Engineer: The target is a nitroreductase from Nocardia, possibly a single domain of it, and the binder is a nanobody, numbered sequentially along its chain.

Target sequence: MERIFAGLNASLYRVSGGKLGGRLGKAPILLLTTVGRKSGQRRTSPLLYRQEGDRYLIAGSHRGTPTHPDWVLNLRANPDAEVQINSKTIPVTATELSPAERDAAWPGLDAMYPSFADYRSKTDRTIPIFALVPRSDGSAGPR

Starting nanobody: EVQLVESGGGLVQAGGSLRLSCVASGIGASLDFMAWYRQPPGNERDWVATILYGVPYYADSVKGRFTVSRDNAKNTLYLQMNSLEPEDTATYYCWDGDDDIWGQGTLVTVSS

The predicted pose of the binder on its target:
């Protein structure tokens, strides 16, 4: 099934003049592409992000379900990925935040999207936060 | 498993308004990534509107006339349709982008 691209059909991209439709600059959404840890297939997910200096923070909330979203597991297996922000594709390396860093990051994420707090209350799973750092060597994300 | 149920369809005269509802239920139900599609009689399913983390996007054919919105407390996605035209006649479907789940649809008929 075309889970992500079906929700971001070509008409939406064309009408909005870009990847999530011209409004990505007003909405802090990136497209994260990871390599499937078993299949090797590329998987792309639209995610809210918070920019923190030179890095982008994303949360593996998975709507508060008891399991991690696949991209969390993929990044733990292979931290090399790429993000698309507006019209630019940027290779990144993912680092999972420590418990202290994660706890410090939640207030900013919650202010941006209050549902994150609701999702944490729905599950005993610790929802991870990843920092995506642009790669300085210019390497492309996973294939 | 997420389930989606649309309602609010019906017969309306051109120029009129309708409000469609889509109630999301089940484990993992959320309104983070939801869309409305429509299938005119004898035609393929066309994209209408998307809401993604609270930000709405619209097809050109409905922009300015339709408004997508959500009520997270009720797990309900809405489509407010104003200035309806006969070309808006279709079965309207709710879609969950996180799990690729479709509702059963609700029929909207716009008479001239």
């Amino acid at each position: 099934m075309e889970r992500i691209f079906a929700g971001l059909n070509a008409s939406l991209y064309r009408v909005s003049g870009g990847k999530l439709g011209g409004r990505l600059g007003k909405a802090p959404i990136l497209l994260l592409t990871t390599v499937g840890r078993k299949s090797g297939q590329r998987r792309t997910s639209p995610l809210l992000y918070r920019q923190e200096g030179d890095r982008y923070l994303i949360a593996g909330s998975h709507r508060g379900t008891p399991t991690h979203p696949d991209w969390v597991l993929n990044l733990r297996a292979n931290p090399d990925a790429e993000v698309q922000i507006n019209s630019k594709t940027i290779p990144v390396t993912a680092t999972e935040l420590s418990p202290a860093e994660r706890d410090a990051a939640w207030p900013g994420l919650d202010a941006m999207y209050p549902s994150f707090a609701d999702y944490r209350s729905k599950t005993d799973r610790t929802i991870p936060i990843f920092a995506l750092v642009p790669r300085s060597d210019g390497s492309a994300g996973p294939r | 498993e997420v389930q989606l149920v649309e309602s609010g369809g019906g017969l309306v005269q051109a120029g009129g308004s309708l409000r469609l509802s889509c109630v999301a239920s089940g484990i993992g139900a959320s309104l983070d990534f939801m869309a409305w599609y429509r299938q005119p009689p004898g035609n393929e399913r066309d994209w209408v509107a998307t809401i993604l983390y609270g930000v709405p996007y619209y097809a050109d054919s409905v922009k300015g006339r339709f408004t997508v919105s959500r009520d997270n407390a009720k797990n309900t996605l809405y489509l407010q349709m104003n200035s309806l035209e006969p070309e808006d006649t279709a079965t309207y479907y709710c879609w969950d982008g996180d799990d690729d789940i479709w509702g059963q649809g609700t029929l909207v008929t716009v008479s001239s």

Where is the site?

Analyst: It spans helices, strands and loops of the target, from around L20 and R23, across I29 and P46, to R63, Y113 and Y119. All structures and outcomes here are computed predictions, plausible but not confirmed by measurement.

Engineer: The first trial mutates the nanobody from Y to F at position 57, in CDR2. The tyrosine rests against target L20 and R23. What happens?

Analyst: The mutation is expected to enhance affinity and becomes the running best. The pose shifts, and F57 lies against target R23 and L24. This largely greasy patch probably suits a ring without a hydroxyl.

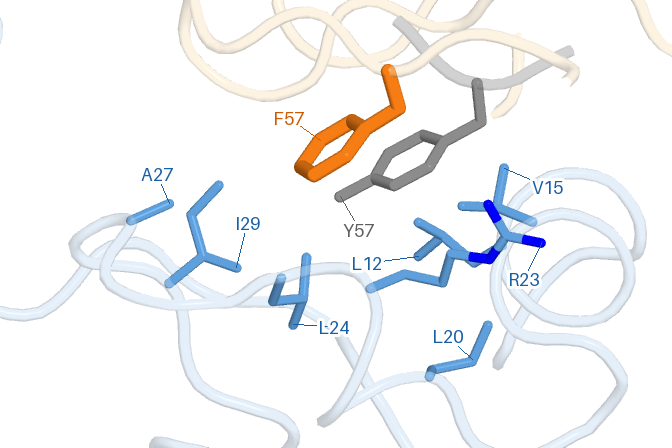
Y to F at position 57 near target L20, R23 and L24, with the old side chain gray, the new one orange and target residues blue. These views use one predicted model apiece and draw its polar contacts as dashes; the text counts only contacts that most of the models share.

Engineer: What about Y to W at position 53, where the CDR2 tyrosine contacts target I29, L47, L48 and Y113?

Analyst: It underperforms badly in silico and is dropped. No reliable pose emerges, perhaps because the larger indole cannot fit the tyrosine's space.

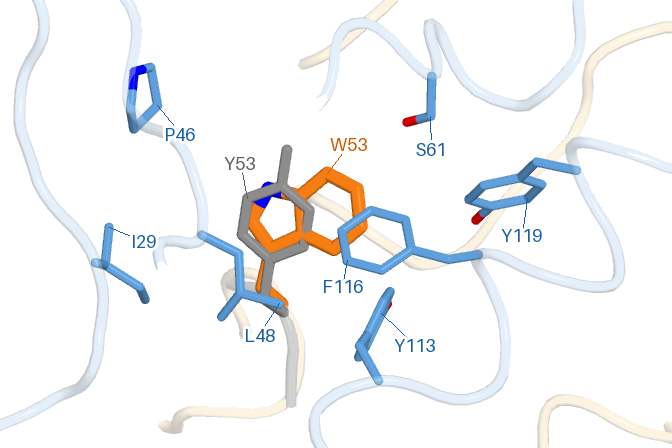
Y to W at position 53, overlaid on the earlier pose near target I29, L48 and Y113.

Engineer: In CDR1, S30 leans on target R63. How does S to G at position 30 fare?

Analyst: It outperforms the running best in silico and is kept. G30 only grazes target R63 and Y119, and binder Y53 loses target I29, but binder D96 gains a salt bridge to R63. Glycine may give that arginine room to reach the aspartate.

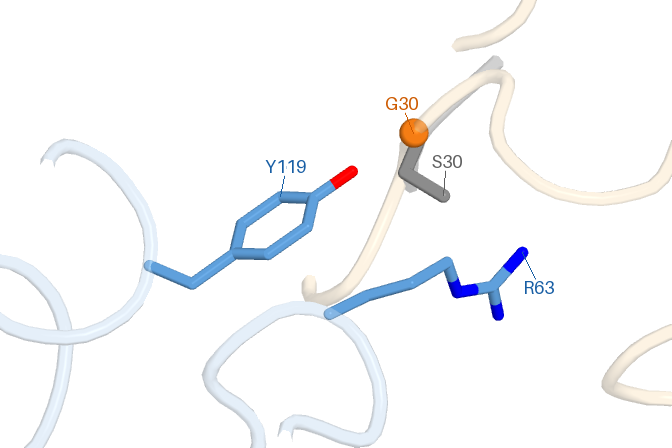
S to G at position 30, near target R63 and Y119.

Engineer: Next come F to L at position 33, W to L at position 95 and D to W at position 98. F33 touches target S11, V15 and P46, W95 touches S11, and D98 forms a salt bridge with R63.

Analyst: The set is expected to reduce affinity and is discarded. Both leucines meet target V15, while W98 lies against target L12, P46 and R63. Losing the salt bridge may hurt, but no mutation can be singled out.

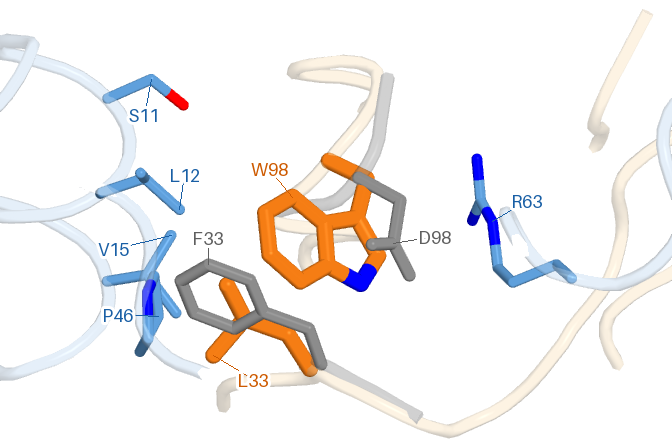
F to L at position 33 and D to W at position 98, near target V15, P46 and R63.

Engineer: And L to E at position 52? That CDR2 leucine sits against target I29 and P46.

Analyst: Affinity is expected to fall sharply, so leucine stays. The variant has no dependable pose, probably because burying a charge against nonpolar residues is costly.

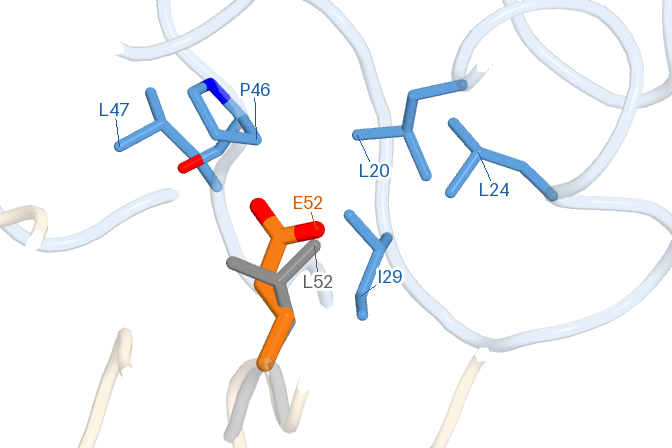
L to E at position 52, overlaid on the earlier pose near target I29 and P46.

Engineer: I27, in CDR1, has no consistent contact with the target. What does I to T at position 27 do?

Analyst: It performs about the same in silico and is not adopted. Threonine makes no lasting contact either, which likely explains the tolerance.

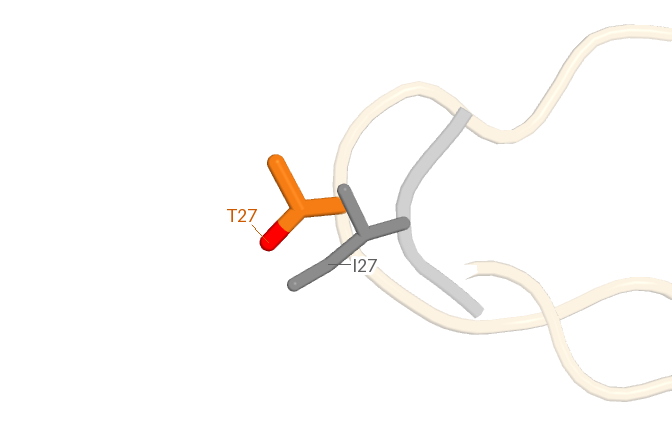
I to T at position 27, with no target residue close enough to draw.

Engineer: Take D to E at position 32, where the CDR1 aspartate hydrogen-bonds to target Y113 and Y119.

Analyst: That is expected to reduce affinity greatly and is rejected. E32 keeps those bonds and adds contact with target R63, but the pose shifts. Binder V55, F57 and R70 lose contact with target I29, R23 and Y113, respectively. The longer side chain seems to satisfy the tyrosines by displacing the nanobody.

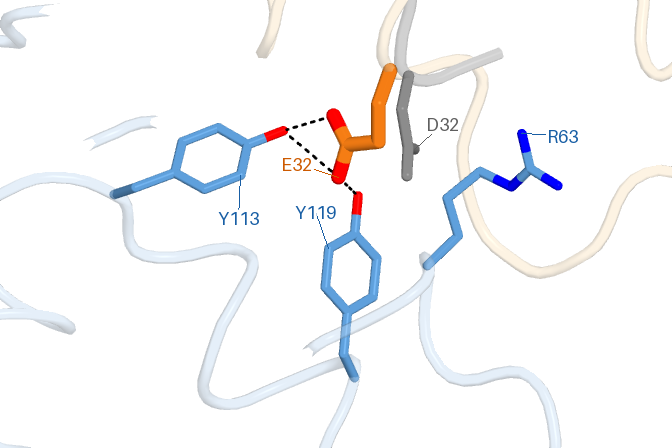
D to E at position 32 near target R63, Y113 and Y119, with the old binder overlaid on the new pose.

Engineer: Another trial combines F to L at position 33, L to N at position 52 and D to W at position 96. F33 contacts target S11, V15 and P46, L52 contacts I29 and P46, and D96 pairs with R63.

Analyst: It underperforms heavily in silico and is set aside. With no credible pose, the cause is uncertain, though the set removes both nonpolar packing and a charge pair.

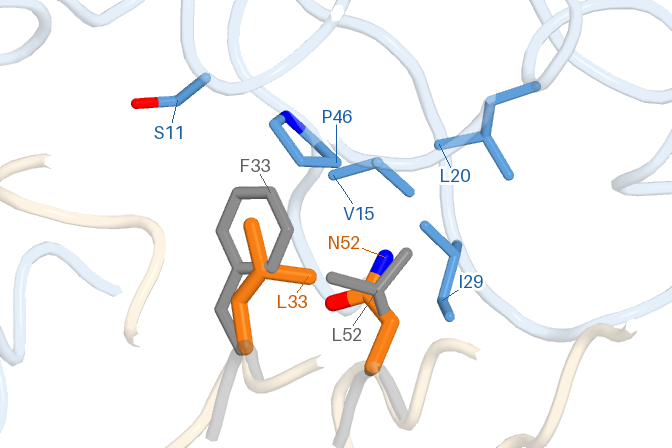
F to L at position 33 and L to N at position 52, overlaid on the earlier pose near target V15, I29 and P46.

Engineer: Consider G to S at position 30, F to Y at position 57 and D to E at position 99. G30 grazes target R63 and Y119, F57 now covers L20, R23, L24 and I29, and D99 pairs with R63.

Analyst: Together they underperform in silico, so the running best stands. In a shifted pose, S30 touches target R63, Y57 keeps only R23 and L24, and E99 retains the salt bridge, while binder D96 loses its own. Undoing the earlier gains could explain this, leaving E99's effect unknown.

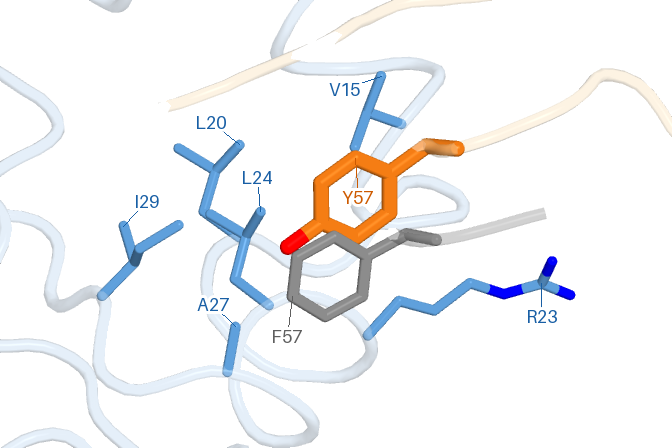
F to Y at position 57, near target L20, R23, L24 and I29.

Engineer: How about D to L at position 32, T to L at position 50 and D to Y at position 99? D32 bonds to target Y113 and Y119, T50 touches V15, and D99 pairs with R63.

Analyst: A large drop in affinity is expected, and none is kept. No pose is trustworthy. Removing the carboxylates is a plausible cause, though crowding at position 50 could contribute.

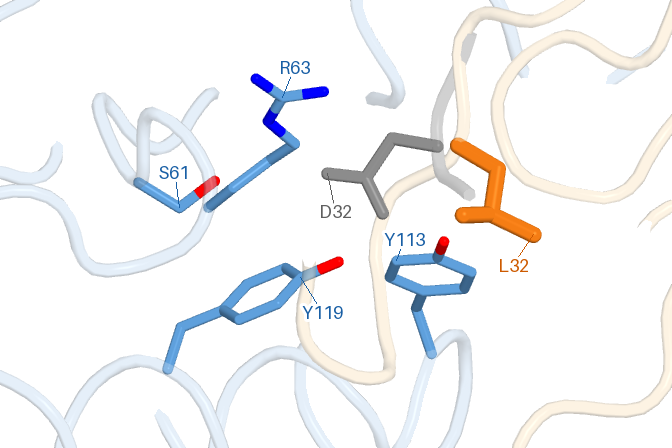
D to L at position 32, overlaid on the earlier pose near target Y113 and Y119.

Engineer: Y53 currently rests on target L47, L48 and Y113. What follows from Y to L at position 53?

Analyst: The variant underperforms severely in silico and is dropped, with no reliable pose. Since tryptophan also fares poorly, the site seems to need tyrosine's particular shape, and perhaps its hydroxyl, which bonds to the backbone of target P46 in the starting design.

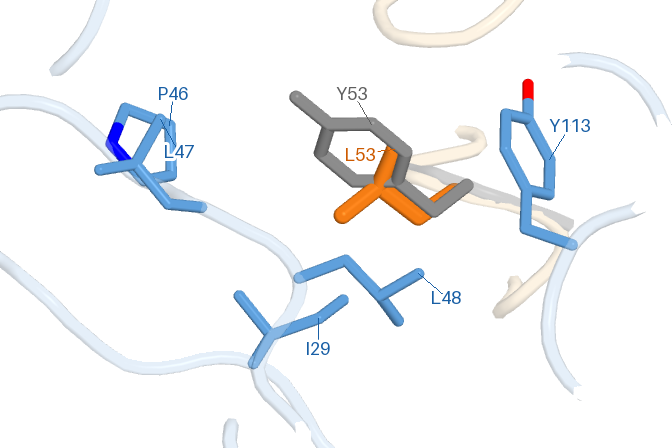
Y to L at position 53, overlaid on the earlier pose near target L47, L48 and Y113.

Engineer: And L to W at position 52, replacing the leucine against target I29 and P46?

Analyst: It is expected to reduce affinity steeply, so L52 remains. The complex has no convincing arrangement. Taken with the glutamate result, this suggests the spot needs a side chain both nonpolar and modest in size.

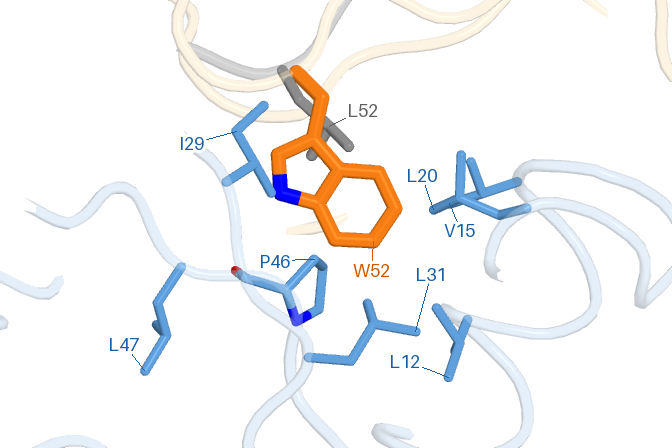
L to W at position 52, overlaid on the earlier pose near target I29 and P46.

Engineer: What of G to Y at position 30, where glycine just brushes target R63 and Y119?

Analyst: Tyrosine underperforms in silico and is not retained. It contacts target R63, Y119 and K122 and hydrogen-bonds to D118, but the pose moves and binder W95 loses target S11. As with serine, free space here seems worth more than added contact.

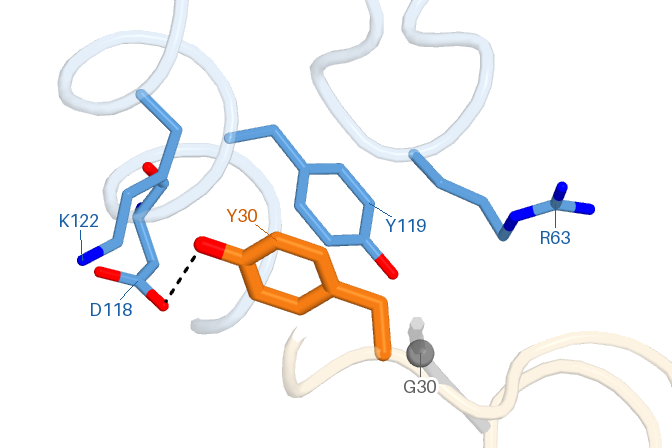
G to Y at position 30, near target R63, D118, Y119 and K122.

Engineer: In CDR1, A29 lightly touches target K122. What about A to R at position 29?

Analyst: Predicted affinity falls a long way, and alanine stays. No dependable pose results. A long, positive side chain may be crowded or repelled near target K122 and R63.

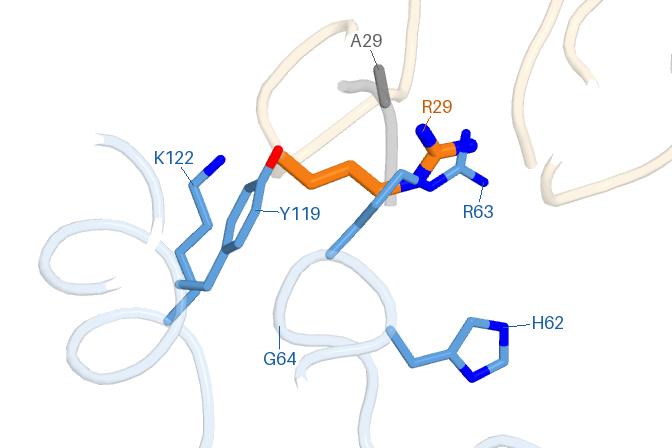
A to R at position 29, overlaid on the earlier pose near target R63 and K122.

Engineer: Then L to V at position 31, whose leucine skims target Y113 and Y119?

Analyst: This is expected to reduce affinity and is discarded. V31 skims target R63 instead, binder I27 gains target P66, and binder L52 loses target I29. These contacts offer no clear explanation, though leucine may help shape CDR1.

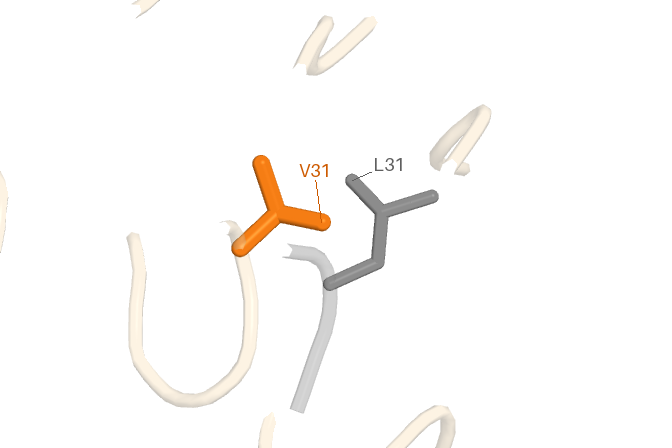
L to V at position 31, with no target residue close enough to draw.

Engineer: Now L to D at position 31, F to Y at position 33 and T to S at position 50. L31 skims target Y113 and Y119, F33 contacts S11, V15 and P46, and T50 touches V15.

Analyst: The combination underperforms by a wide margin in silico and is dropped. It yields no credible pose. Each mutation adds polarity, which may weaken packing, but their effects cannot be separated.

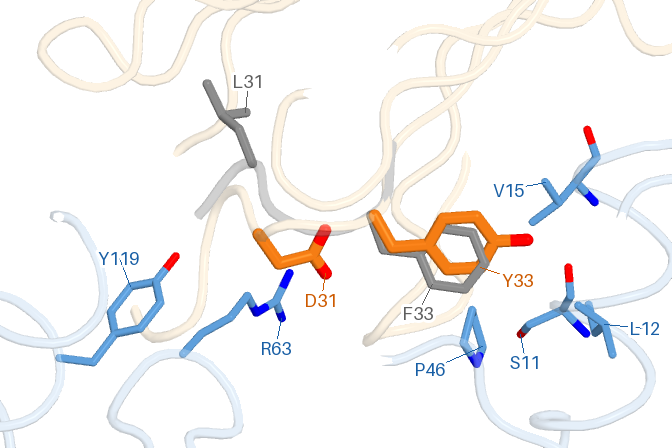
L to D at position 31 and F to Y at position 33, overlaid on the earlier pose near target V15, P46 and Y119.

Engineer: What about I to T at position 27, G to F at position 28 and W to F at position 95? I27 has no regular contact, G28's backbone hydrogen-bonds to target R63, and W95 touches target S11.

Analyst: The set outperforms the running best in silico and replaces it. T27 brushes target T65, F28 lies against target R63, and F95 has no persistent contact. An aromatic ring can pair favorably with arginine, but neither phenylalanine is tested alone. T27 makes little difference by itself in the earlier trial.

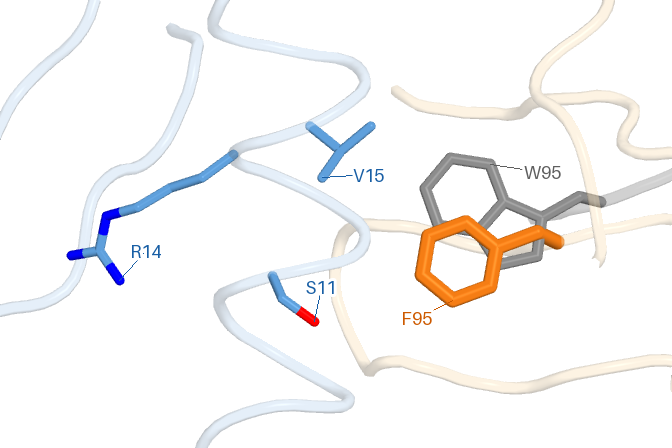
W to F at position 95, near target S11, R14 and V15.

Engineer: Which design is best overall?

Analyst: That one, carrying T27, F28, G30, F57 and F95. It is expected to enhance affinity greatly over the start, and its predicted interface is confident.

Final nanobody: EVQLVESGGGLVQAGGSLRLSCVASGTFAGLDFMAWYRQPPGNERDWVATILYGVPFYADSVKGRFTVSRDNAKNTLYLQMNSLEPEDTATYYCFDGDDDIWGQGTLVTVSS

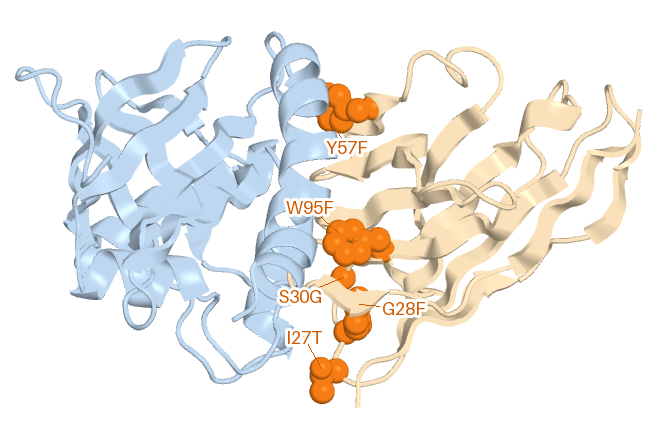
The whole final complex, with the target pale blue, the binder pale orange and side chains that differ from the start as orange spheres.

Engineer: So what does this target want from a binder?

Analyst: The predictions favor closely fitted hydrophobic groups in CDR2: leucine at 52 against target I29 and P46, tyrosine at 53 against L47, L48 and Y113, and phenylalanine at 57 across L20, R23, L24 and I29. Binder F33 also covers target P46.

They favor a short carboxylate at binder position 32 for target Y113 and Y119. Around target R63, the best design places binder D96, D98 and D99, the ring of F28, and a glycine at 30, although those aspartates and F28 are never tested singly.

They disfavor charge or extra bulk at binder position 52, tryptophan or leucine at 53, a longer acid at 32, arginine at 29, valine at 31, and serine or tyrosine at 30. New contacts appear to be a poor trade when they disturb the fit elsewhere.